Target, toluene tolerance protein from Campylobacterales: MKKIYKKVLILCAAVLFGESLSANEQVELKEHFLNKINEVILVVEDKKISKNIRNGNIIKVLTPMFDFELMAKLSLGNTWKELSKENKDRFVKLYVERMKQSYSAKIDAYKDEKVEVKKIDQPQPNKMALVTDLVSKDEKLEIVYKFHKPKEKISAKDSWLVYDVEILGVSILKTDIAQFKEFLQTKSITELMDALAKQS

Starting nanobody, numbered sequentially along the chain: EVQLVESGGGLVQAGGSLGLSCSASGLTPSTPFVGWYRQAPGKQREFVARILSSGTKQYADTVKGRFTISRDNAKNTVYLQMNSLKPEDTAVYYCSSLNLALNRYWGQGTLVTVSS

Predicted starting complex, target first:
Amino acid sequence: MKKIYKKVLILCAAVLFGESLSANEQVELKEHFLNKINEVILVVEDKKISKNIRNGNIIKVLTPMFDFELMAKLSLGNTWKELSKENKDRFVKLYVERMKQSYSAKIDAYKDEKVEVKKIDQPQPNKMALVTDLVSKDEKLEIVYKFHKPKEKISAKDSWLVYDVEILGVSILKTDIAQFKEFLQTKSITELMDALAKQS
Amino acid sequence: EVQLVESGGGLVQAGGSLGLSCSASGLTPSTPFVGWYRQAPGKQREFVARILSSGTKQYADTVKGRFTISRDNAKNTVYLQMNSLKPEDTAVYYCSSLNLALNRYWGQGTLVTVSS
């Protein structure tokens, strides 16, 4: 893990030739992301701390990186517009809890995988995609983290926030959109929320 | 519960063909990644081919043009057709699935031996 982190830092430090303001933000986001990953790995590897405390610490490290409210809103598409404030708040809480459970499950399965950043794409001034490989014994899995920069900084959140993750080209957000849309064809938003609550 | 069972392994001459099957239970048509890996004696297990829930197929460079992956959702079965086999293709072949939480499941493996 230290070897990958050091190689990335050396590469970033070696090339600074009158880059634009956007190029500076790209380098800063990449470094911030890698620091978060390293922090998570240190927590995962600290076996003196109980699993529950390690999970809580990892959630604290990762949660400020994600725009879960936006992801929850987008996952419901037009149904979001029809929800009361109370139901919007409940759905966001359930969506976030599901994502936190996903963190916990992956932490338990950690097997010395390494994250390598391949490139940064910036298709718009307020959107970046961090293209990475998750390297294991068996293969490299391409994982793309899609970030946006909200017009106004959200309290207790990073300046750039993840709103989607693609694994081998499959979007988690689009998968949620499709699954919730299918569910809601025959069932209510209340039934969807009850189903999500049972998964927690 | 995901359970994966491979079949179809055996001995084949170089240049020959062999079809592998993976019978799956606990998978759905929406399972995003199902495919094949192989492990040659003394080597690390390596990716061979996968098929996505969309039907998109992906192959390792070493097998492109020779191997074909396919999926029969009605039978919950994934197939690997291996043509133009080489001694270097000798390995235990594993069926595997991967979900979006990055949980991976493995079958027991089936041995393919390609003699020269």

All structures and binding effects here were predicted by computation, and none should be taken as a laboratory result.

## Mutant 1

In this binder, changing alanine 101 to leucine and arginine 104 to glutamate, both in CDR3, was predicted to reduce binding sharply. Ala101 had only grazed target Ser102 and Lys106, while Arg104 had formed a salt bridge with target Glu139. The mutant had no reliable pose. Repulsion between glutamates was a plausible cause, though the bulkier leucine could also have contributed.

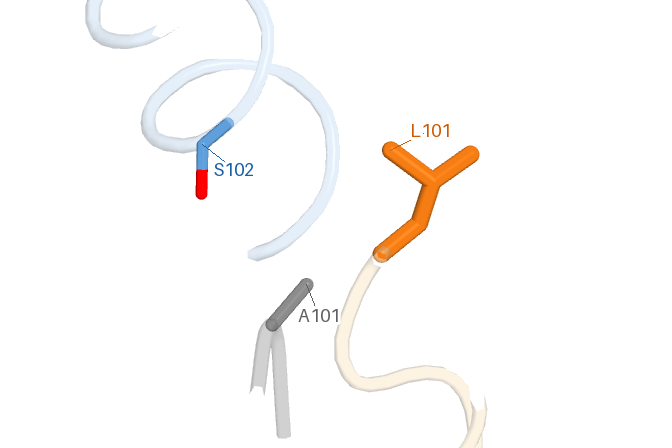
Alanine 101 to leucine near target Ser102, overlaid on the starting pose, with the old side chain gray, the new one orange and target residues blue. Dashes in these pictures mark polar contacts in a single prediction; a bond that most other predictions lack is treated as absent in the text.

## Mutant 2

Changing leucine 100 to asparagine, alanine 101 to glycine and arginine 104 to serine appeared to impair modelled binding severely. Leu100 had rested against target Ile167, Val170, Ile172 and Thr175, a largely nonpolar patch that a polar amide would probably cover poorly. Serine could not keep the salt bridge, and glycine may have loosened CDR3. No dependable pose emerged to separate these effects.

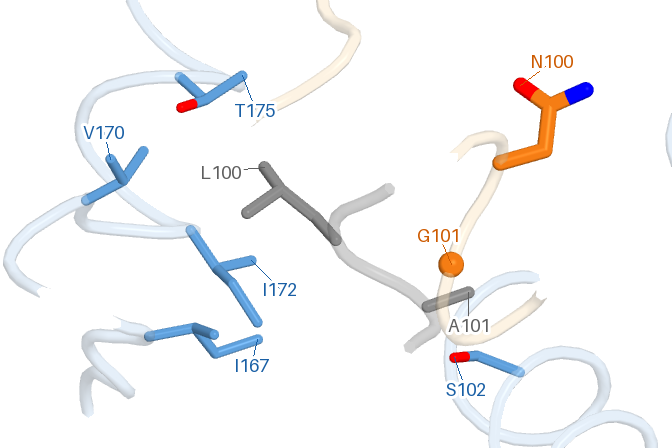
Leucine 100 to asparagine and alanine 101 to glycine, overlaid on the starting pose beside target Ser102, Ile167, Val170, Ile172 and Thr175.

## Mutant 3

The mutant combining phenylalanine 33 to isoleucine, leucine 52 to glutamine and arginine 104 to lysine was predicted to associate far less readily than the incumbent, still the starting design. Phe33 in CDR1 had covered target Ile167, Leu168 and Val170, and Leu52 in CDR2 had also met Val170. Lysine preserved the charge at 104, so lost nonpolar packing seemed likelier to matter, but the new pose was too uncertain to tell.

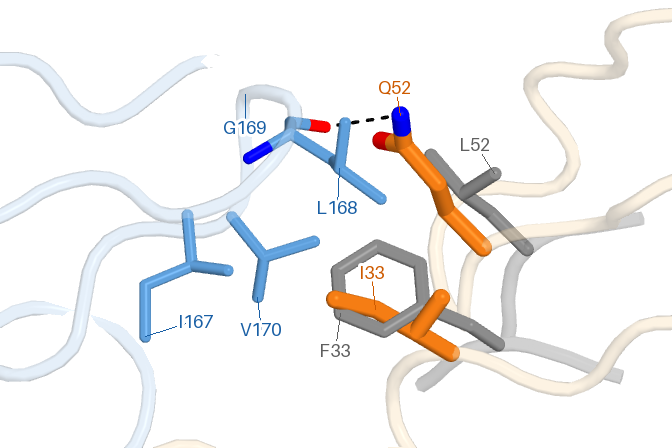
Phenylalanine 33 to isoleucine and leucine 52 to glutamine, beside target Ile167 through Val170.

## Mutant 4

Together, proline 29 to serine, leucine 52 to arginine and alanine 101 to glutamine boosted predicted binding. Pro29 in CDR1 had made no lasting contact, whereas Ser29 hydrogen-bonded to Gln179 on a target helix. Arg52 kept the packing on target Val170, which binder Pro32 now joined, and Gln101 stayed at the fringe. The hydrogen bond offered an explanation, but no replacement was tested alone. This mutant became the incumbent.

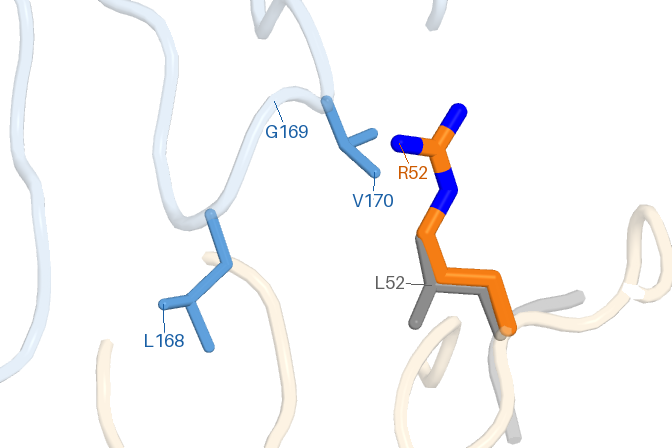
Leucine 52 to arginine, beside target Leu168, Gly169 and Val170.

## Mutant 5

Changing phenylalanine 33 to glutamate, leucine 102 to phenylalanine and asparagine 103 to lysine appeared to weaken computed binding greatly. Leu102 had packed against target Lys106 and Ile167, with a backbone hydrogen bond to the lysine, which Asn103 also brushed. The mutant could not be placed with confidence. A charge on the nonpolar surface under Phe33 and a positive charge near target Lys106 were both plausible liabilities.

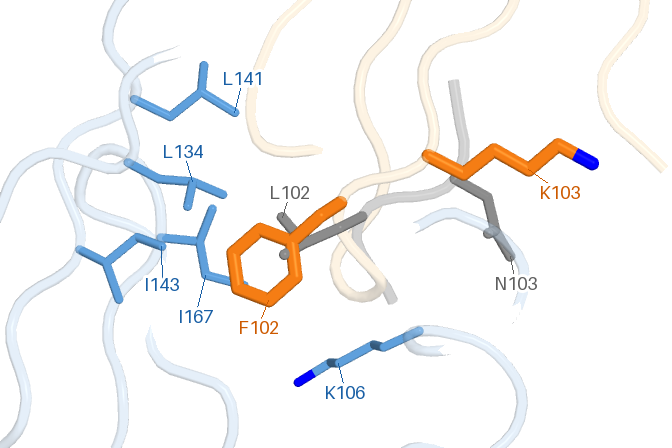
Leucine 102 to phenylalanine and asparagine 103 to lysine, with target Lys106, Leu134, Leu141, Ile143 and Ile167.

## Mutant 6

The mutant with proline 32 to valine and asparagine 103 to aspartate was predicted to associate more readily than the incumbent, and succeeded it. Pro32 had reached only target Val170; Val32 also covered Ile167 and Leu168, while binder Phe33 retained just Leu168. Asp103 turned a glancing contact with target Lys106 into packing and a salt bridge.

Elsewhere, binder Ser30 gained a hydrogen bond to target Gln179, Arg52 packed on target Leu168, and the Leu102 backbone switched its hydrogen bond from target Lys106 to Tyr110. Better nonpolar coverage and charge pairing may both have helped.

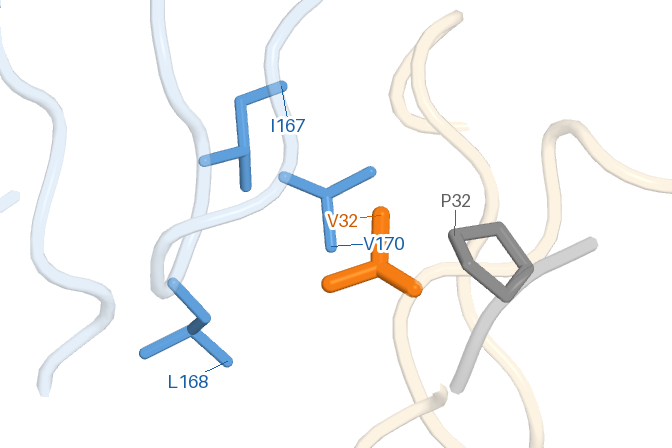
Proline 32 to valine, beside target Ile167, Leu168 and Val170.

## Mutant 7

In this binder, arginine 52 to leucine with arginine 104 to histidine left predicted binding about the same. Leu52 still packed on target Leu168 but lacked the arginine's hydrogen bond to its backbone. His104 gave up the Glu139 salt bridge and merely skimmed target Tyr110, and binder Leu102 lost its packing on Lys106. The contacts did not explain this tolerance, but neither arginine seemed indispensable. The incumbent stayed.

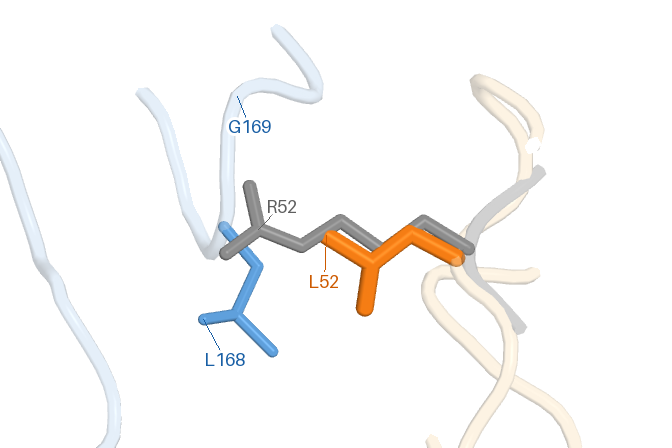
Arginine 52 to leucine, beside target Leu168 and Gly169.

## Mutant 8

Changing serine 30 to leucine, arginine 50 to serine and leucine 102 to tyrosine appeared to impair modelled binding severely, leaving no trustworthy pose. Arg50 in CDR2 had paired with target Glu139 and lain against Leu168, roles for which serine lacked both charge and reach. Leucine could not reproduce the Ser30 hydroxyl's bond to Gln179, and tyrosine may have crowded the space among target Lys106, Tyr110 and Ile167.

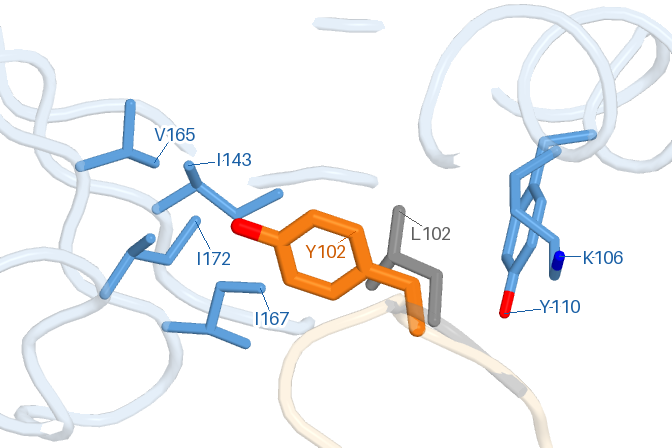
Leucine 102 to tyrosine, overlaid on the incumbent's pose among target Lys106, Tyr110, Ile143, Val165, Ile167 and Ile172.

## Mutant 9

The mutant carrying serine 53 to alanine, glutamine 101 to alanine and arginine 104 to histidine was predicted to associate less readily than the incumbent. Positions 53 and 101 touched the target only lightly, before and after. His104 again lost the Glu139 salt bridge, but mutant 7 had tolerated that, so the contacts left the decline largely unexplained.

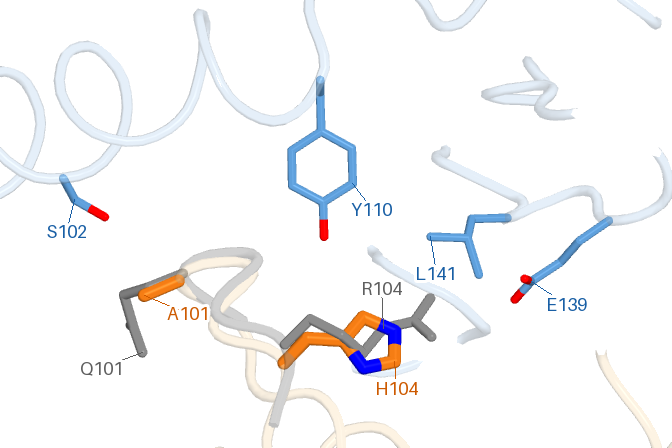
Glutamine 101 to alanine and arginine 104 to histidine, with target Ser102, Tyr110, Glu139 and Leu141.

## Mutant 10

In this binder, serine 30 to valine, arginine 50 to lysine and arginine 104 to asparagine reduced predicted binding sharply. Lys50 kept the salt bridge to target Glu139 but not the packing on Leu168, and Asn104 made no stable contact. Val30 settled against target Thr175, while the serine hydrogen bonds to Gln179 and the Leu102 bond to Tyr110 disappeared. Conserving the charge at 50 was apparently not enough amid these losses.

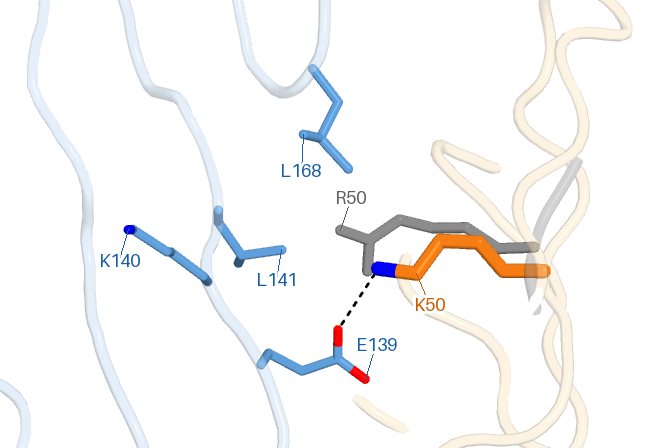
Arginine 50 to lysine, with target Glu139, Lys140, Leu141 and Leu168.

## Mutant 11

Changing serine 29 to leucine, serine 30 to histidine and phenylalanine 33 to tyrosine appeared to impair predicted binding. Leu29 traded its predecessor's hydrogen bond to target Gln179 for packing, while His30 kept its own and also met Thr175. Tyr33 stayed on target Leu168 and added a hydrogen bond to Glu139, but binder Leu102 lost its bond to Tyr110. The gains evidently did not cover the costs.

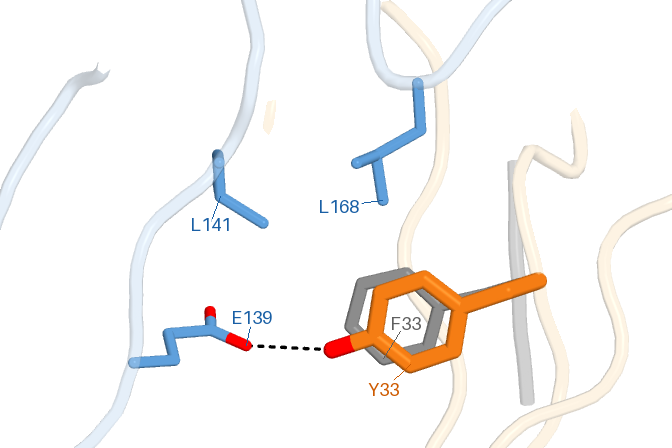
Phenylalanine 33 to tyrosine, with target Glu139, Leu141 and Leu168.

## Mutant 12

The mutant with arginine 50 to tyrosine and aspartate 103 to tryptophan was computed to associate far less readily than the incumbent. Tyr50 retained packing on target Leu168 without the Glu139 salt bridge. Trp103 left target Lys106 for Ala105, and binder Leu102 came away from Tyr110. Aromatic bulk seemed a poor substitute for complementary charge.

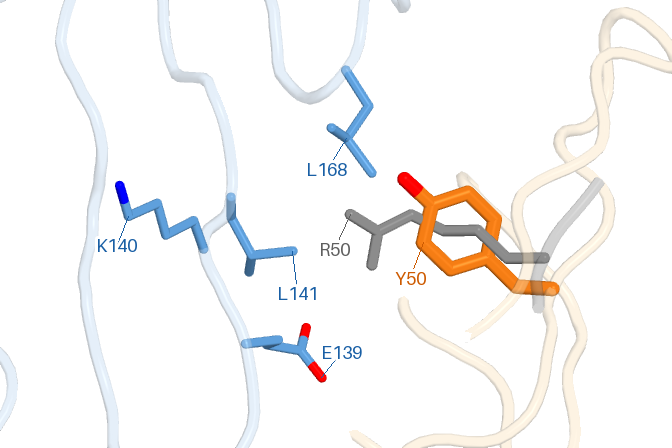
Arginine 50 to tyrosine, with target Glu139, Lys140, Leu141 and Leu168.

## Mutant 13

In this binder, serine 53 to phenylalanine with leucine 100 to histidine was predicted to reduce binding greatly. Phe53 lost the serine's faint contact with target Val170. His100 still met target Ile172 and Thr175 but no longer Ile167 or Val170, and binder Ser30 lost its bond to Gln179. A flat, polar ring probably fitted this patch less well than branched leucine.

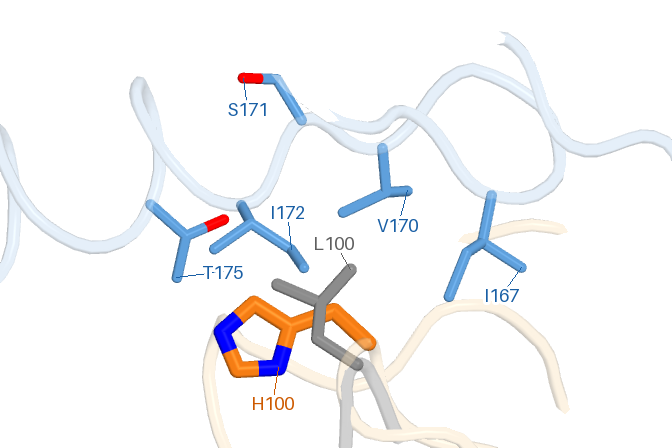
Leucine 100 to histidine, with target Ile167, Val170, Ser171, Ile172 and Thr175.

## Mutant 14

Changing valine 32 to alanine and arginine 52 to leucine appeared to weaken modelled binding severely. Ala32 scarcely reached target Ile167 and Val170 and missed Leu168. Leu52 again lacked the bond to the Leu168 backbone, and binder Leu102 lost its bond to Tyr110. Because Leu52 had been tolerated in mutant 7, albeit with a different partner, the shortened side chain at 32 was the likelier cause.

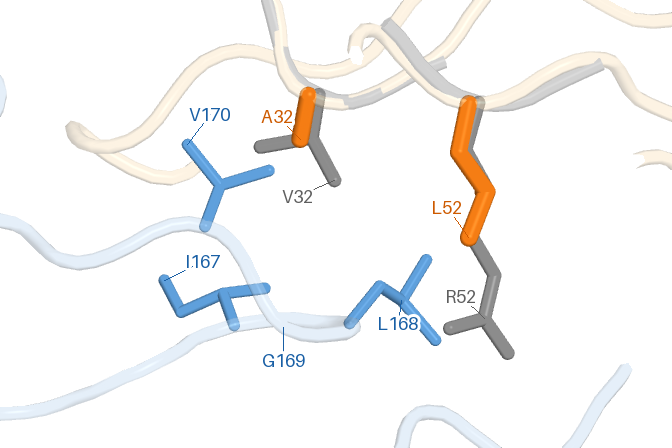
Valine 32 to alanine and arginine 52 to leucine, beside target Ile167 through Val170.

## Mutant 15

The mutant carrying leucine 102 to phenylalanine and aspartate 103 to glutamate was predicted to associate less readily than the incumbent. Phe102 kept target Lys106 and Ile167 and reached Leu134 and Ile143, but gave up both packing and hydrogen bonding with Tyr110. Glu103 lay against Lys106 without a salt bridge despite its unchanged charge, suggesting that geometry mattered too.

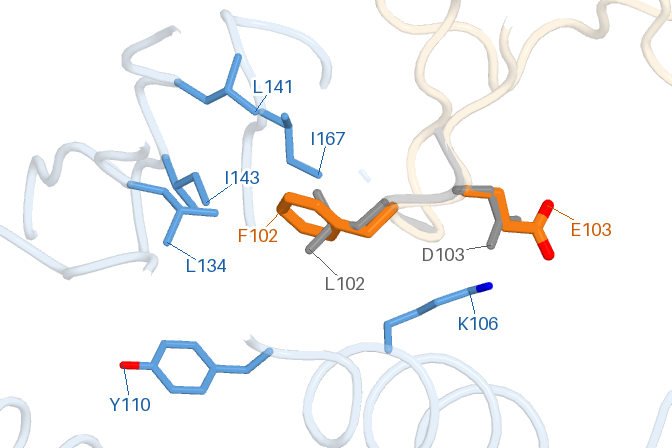
Leucine 102 to phenylalanine and aspartate 103 to glutamate, with target Lys106, Tyr110, Leu134, Leu141, Ile143 and Ile167.

## Mutant 16

In this binder, glutamine 58 to tryptophan with leucine 98 to lysine reduced predicted binding sharply. Trp58 in CDR2 lost the glutamine's light touch on target Leu168. Leu98 had sat loosely near target Tyr110, Leu141 and Ile167; Lys98 packed on Leu141 and paired with Glu139. Binder Arg52 gained packing on target Gly169, but Arg50 lost its Glu139 salt bridge, Tyr37 its packing there, and Leu102 its bond to Tyr110. The lysine seemed to displace established partners of Glu139.

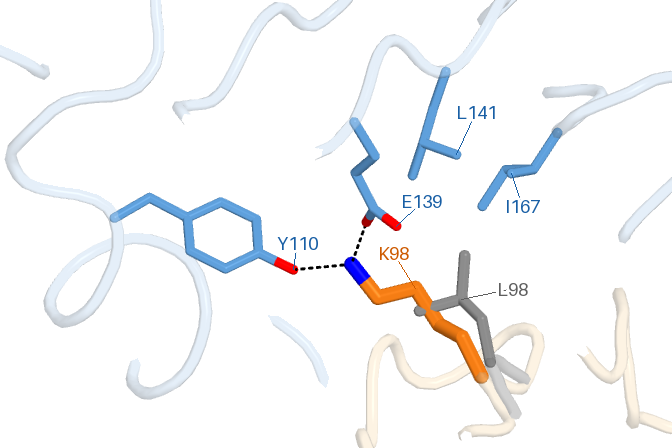
Leucine 98 to lysine, with target Tyr110, Glu139, Leu141 and Ile167.

## Mutant 17

Changing serine 30 to aspartate and phenylalanine 33 to tyrosine appeared to impair computed binding. Asp30 lost the hydrogen bond to target Gln179, and binder Leu102 its packing on Lys106. Tyr33 again bonded to target Glu139 with no net benefit. Since both tyrosine mutants also replaced Ser30, the tyrosine's own effect remained unresolved.

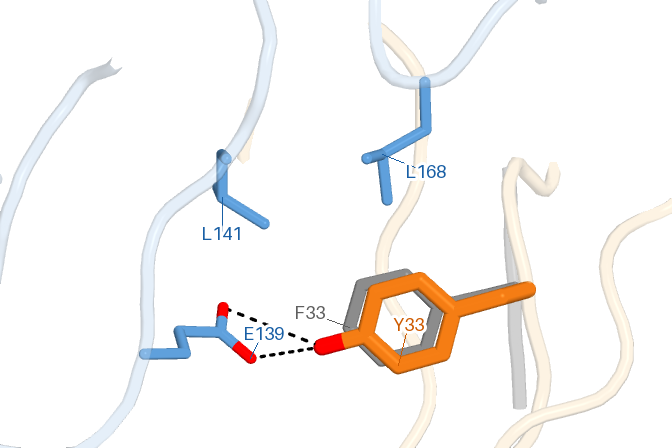
Phenylalanine 33 to tyrosine, beside target Glu139, Leu141 and Leu168.

## Mutant 18

The mutant with leucine 100 to tyrosine and arginine 104 to lysine was predicted to associate far less readily than the incumbent. Lys104 preserved the Glu139 salt bridge. Tyr100 gained hydrogen bonds with target Tyr103 and Asp176 and kept Ile172 and Thr175, but, like histidine, abandoned Ile167 and Val170. Binder Ser30 again lost its bond to Gln179. New polar contacts probably could not repay the lost packing.

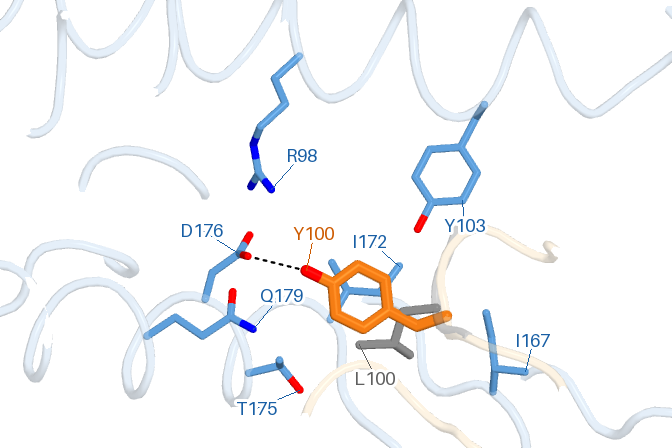
Leucine 100 to tyrosine, with target Arg98, Tyr103, Ile167, Ile172, Thr175, Asp176 and Gln179.

## What the predictions favored

Mutant 6 was the best design overall, with a confidently modelled interface and better predicted binding than the start. It carried Ser29, Arg52 and Gln101 from mutant 4, plus Val32 and Asp103.

Its sequence: EVQLVESGGGLVQAGGSLGLSCSASGLTSSTVFVGWYRQAPGKQREFVARIRSSGTKQYADTVKGRFTISRDNAKNTVYLQMNSLKPEDTAVYYCSSLNLQLDRYWGQGTLVTVSS

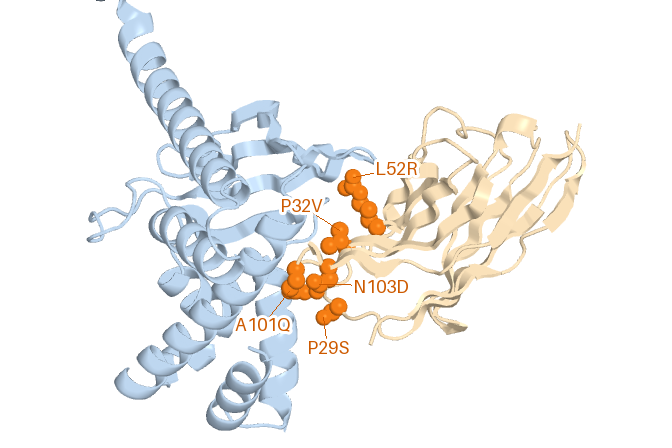
The final complex, with the target pale blue, the binder pale orange and side chains differing from the start as orange spheres.

The predictions favored nonpolar cover for target Ile167, Leu168, Val170 and Ile172, supplied by binder Val32, Phe33, Leu100 and Leu102. Around that core they favored complementary charges: binder Arg50 and Arg104 facing target Glu139, framework Arg45 facing Asp138, and Asp103 facing Lys106. Hydrogen bonds completed the site, from binder Ser29 and Ser30 to target Gln179, framework Tyr37 to Glu139, and the Leu102 backbone to Tyr110. Positions 52 and 104 showed some latitude, accepting leucine and histidine together.

With the caution that replacements always came in groups, the predictions argued against polar or aromatic residues at 100, larger rings at 102, a smaller side chain at 32, replacing Ser30, Arg50 or Asp103, and adding a competing positive charge at 98. They favored keeping the close-fitting core and its established polar partners over gaining new contacts at their expense.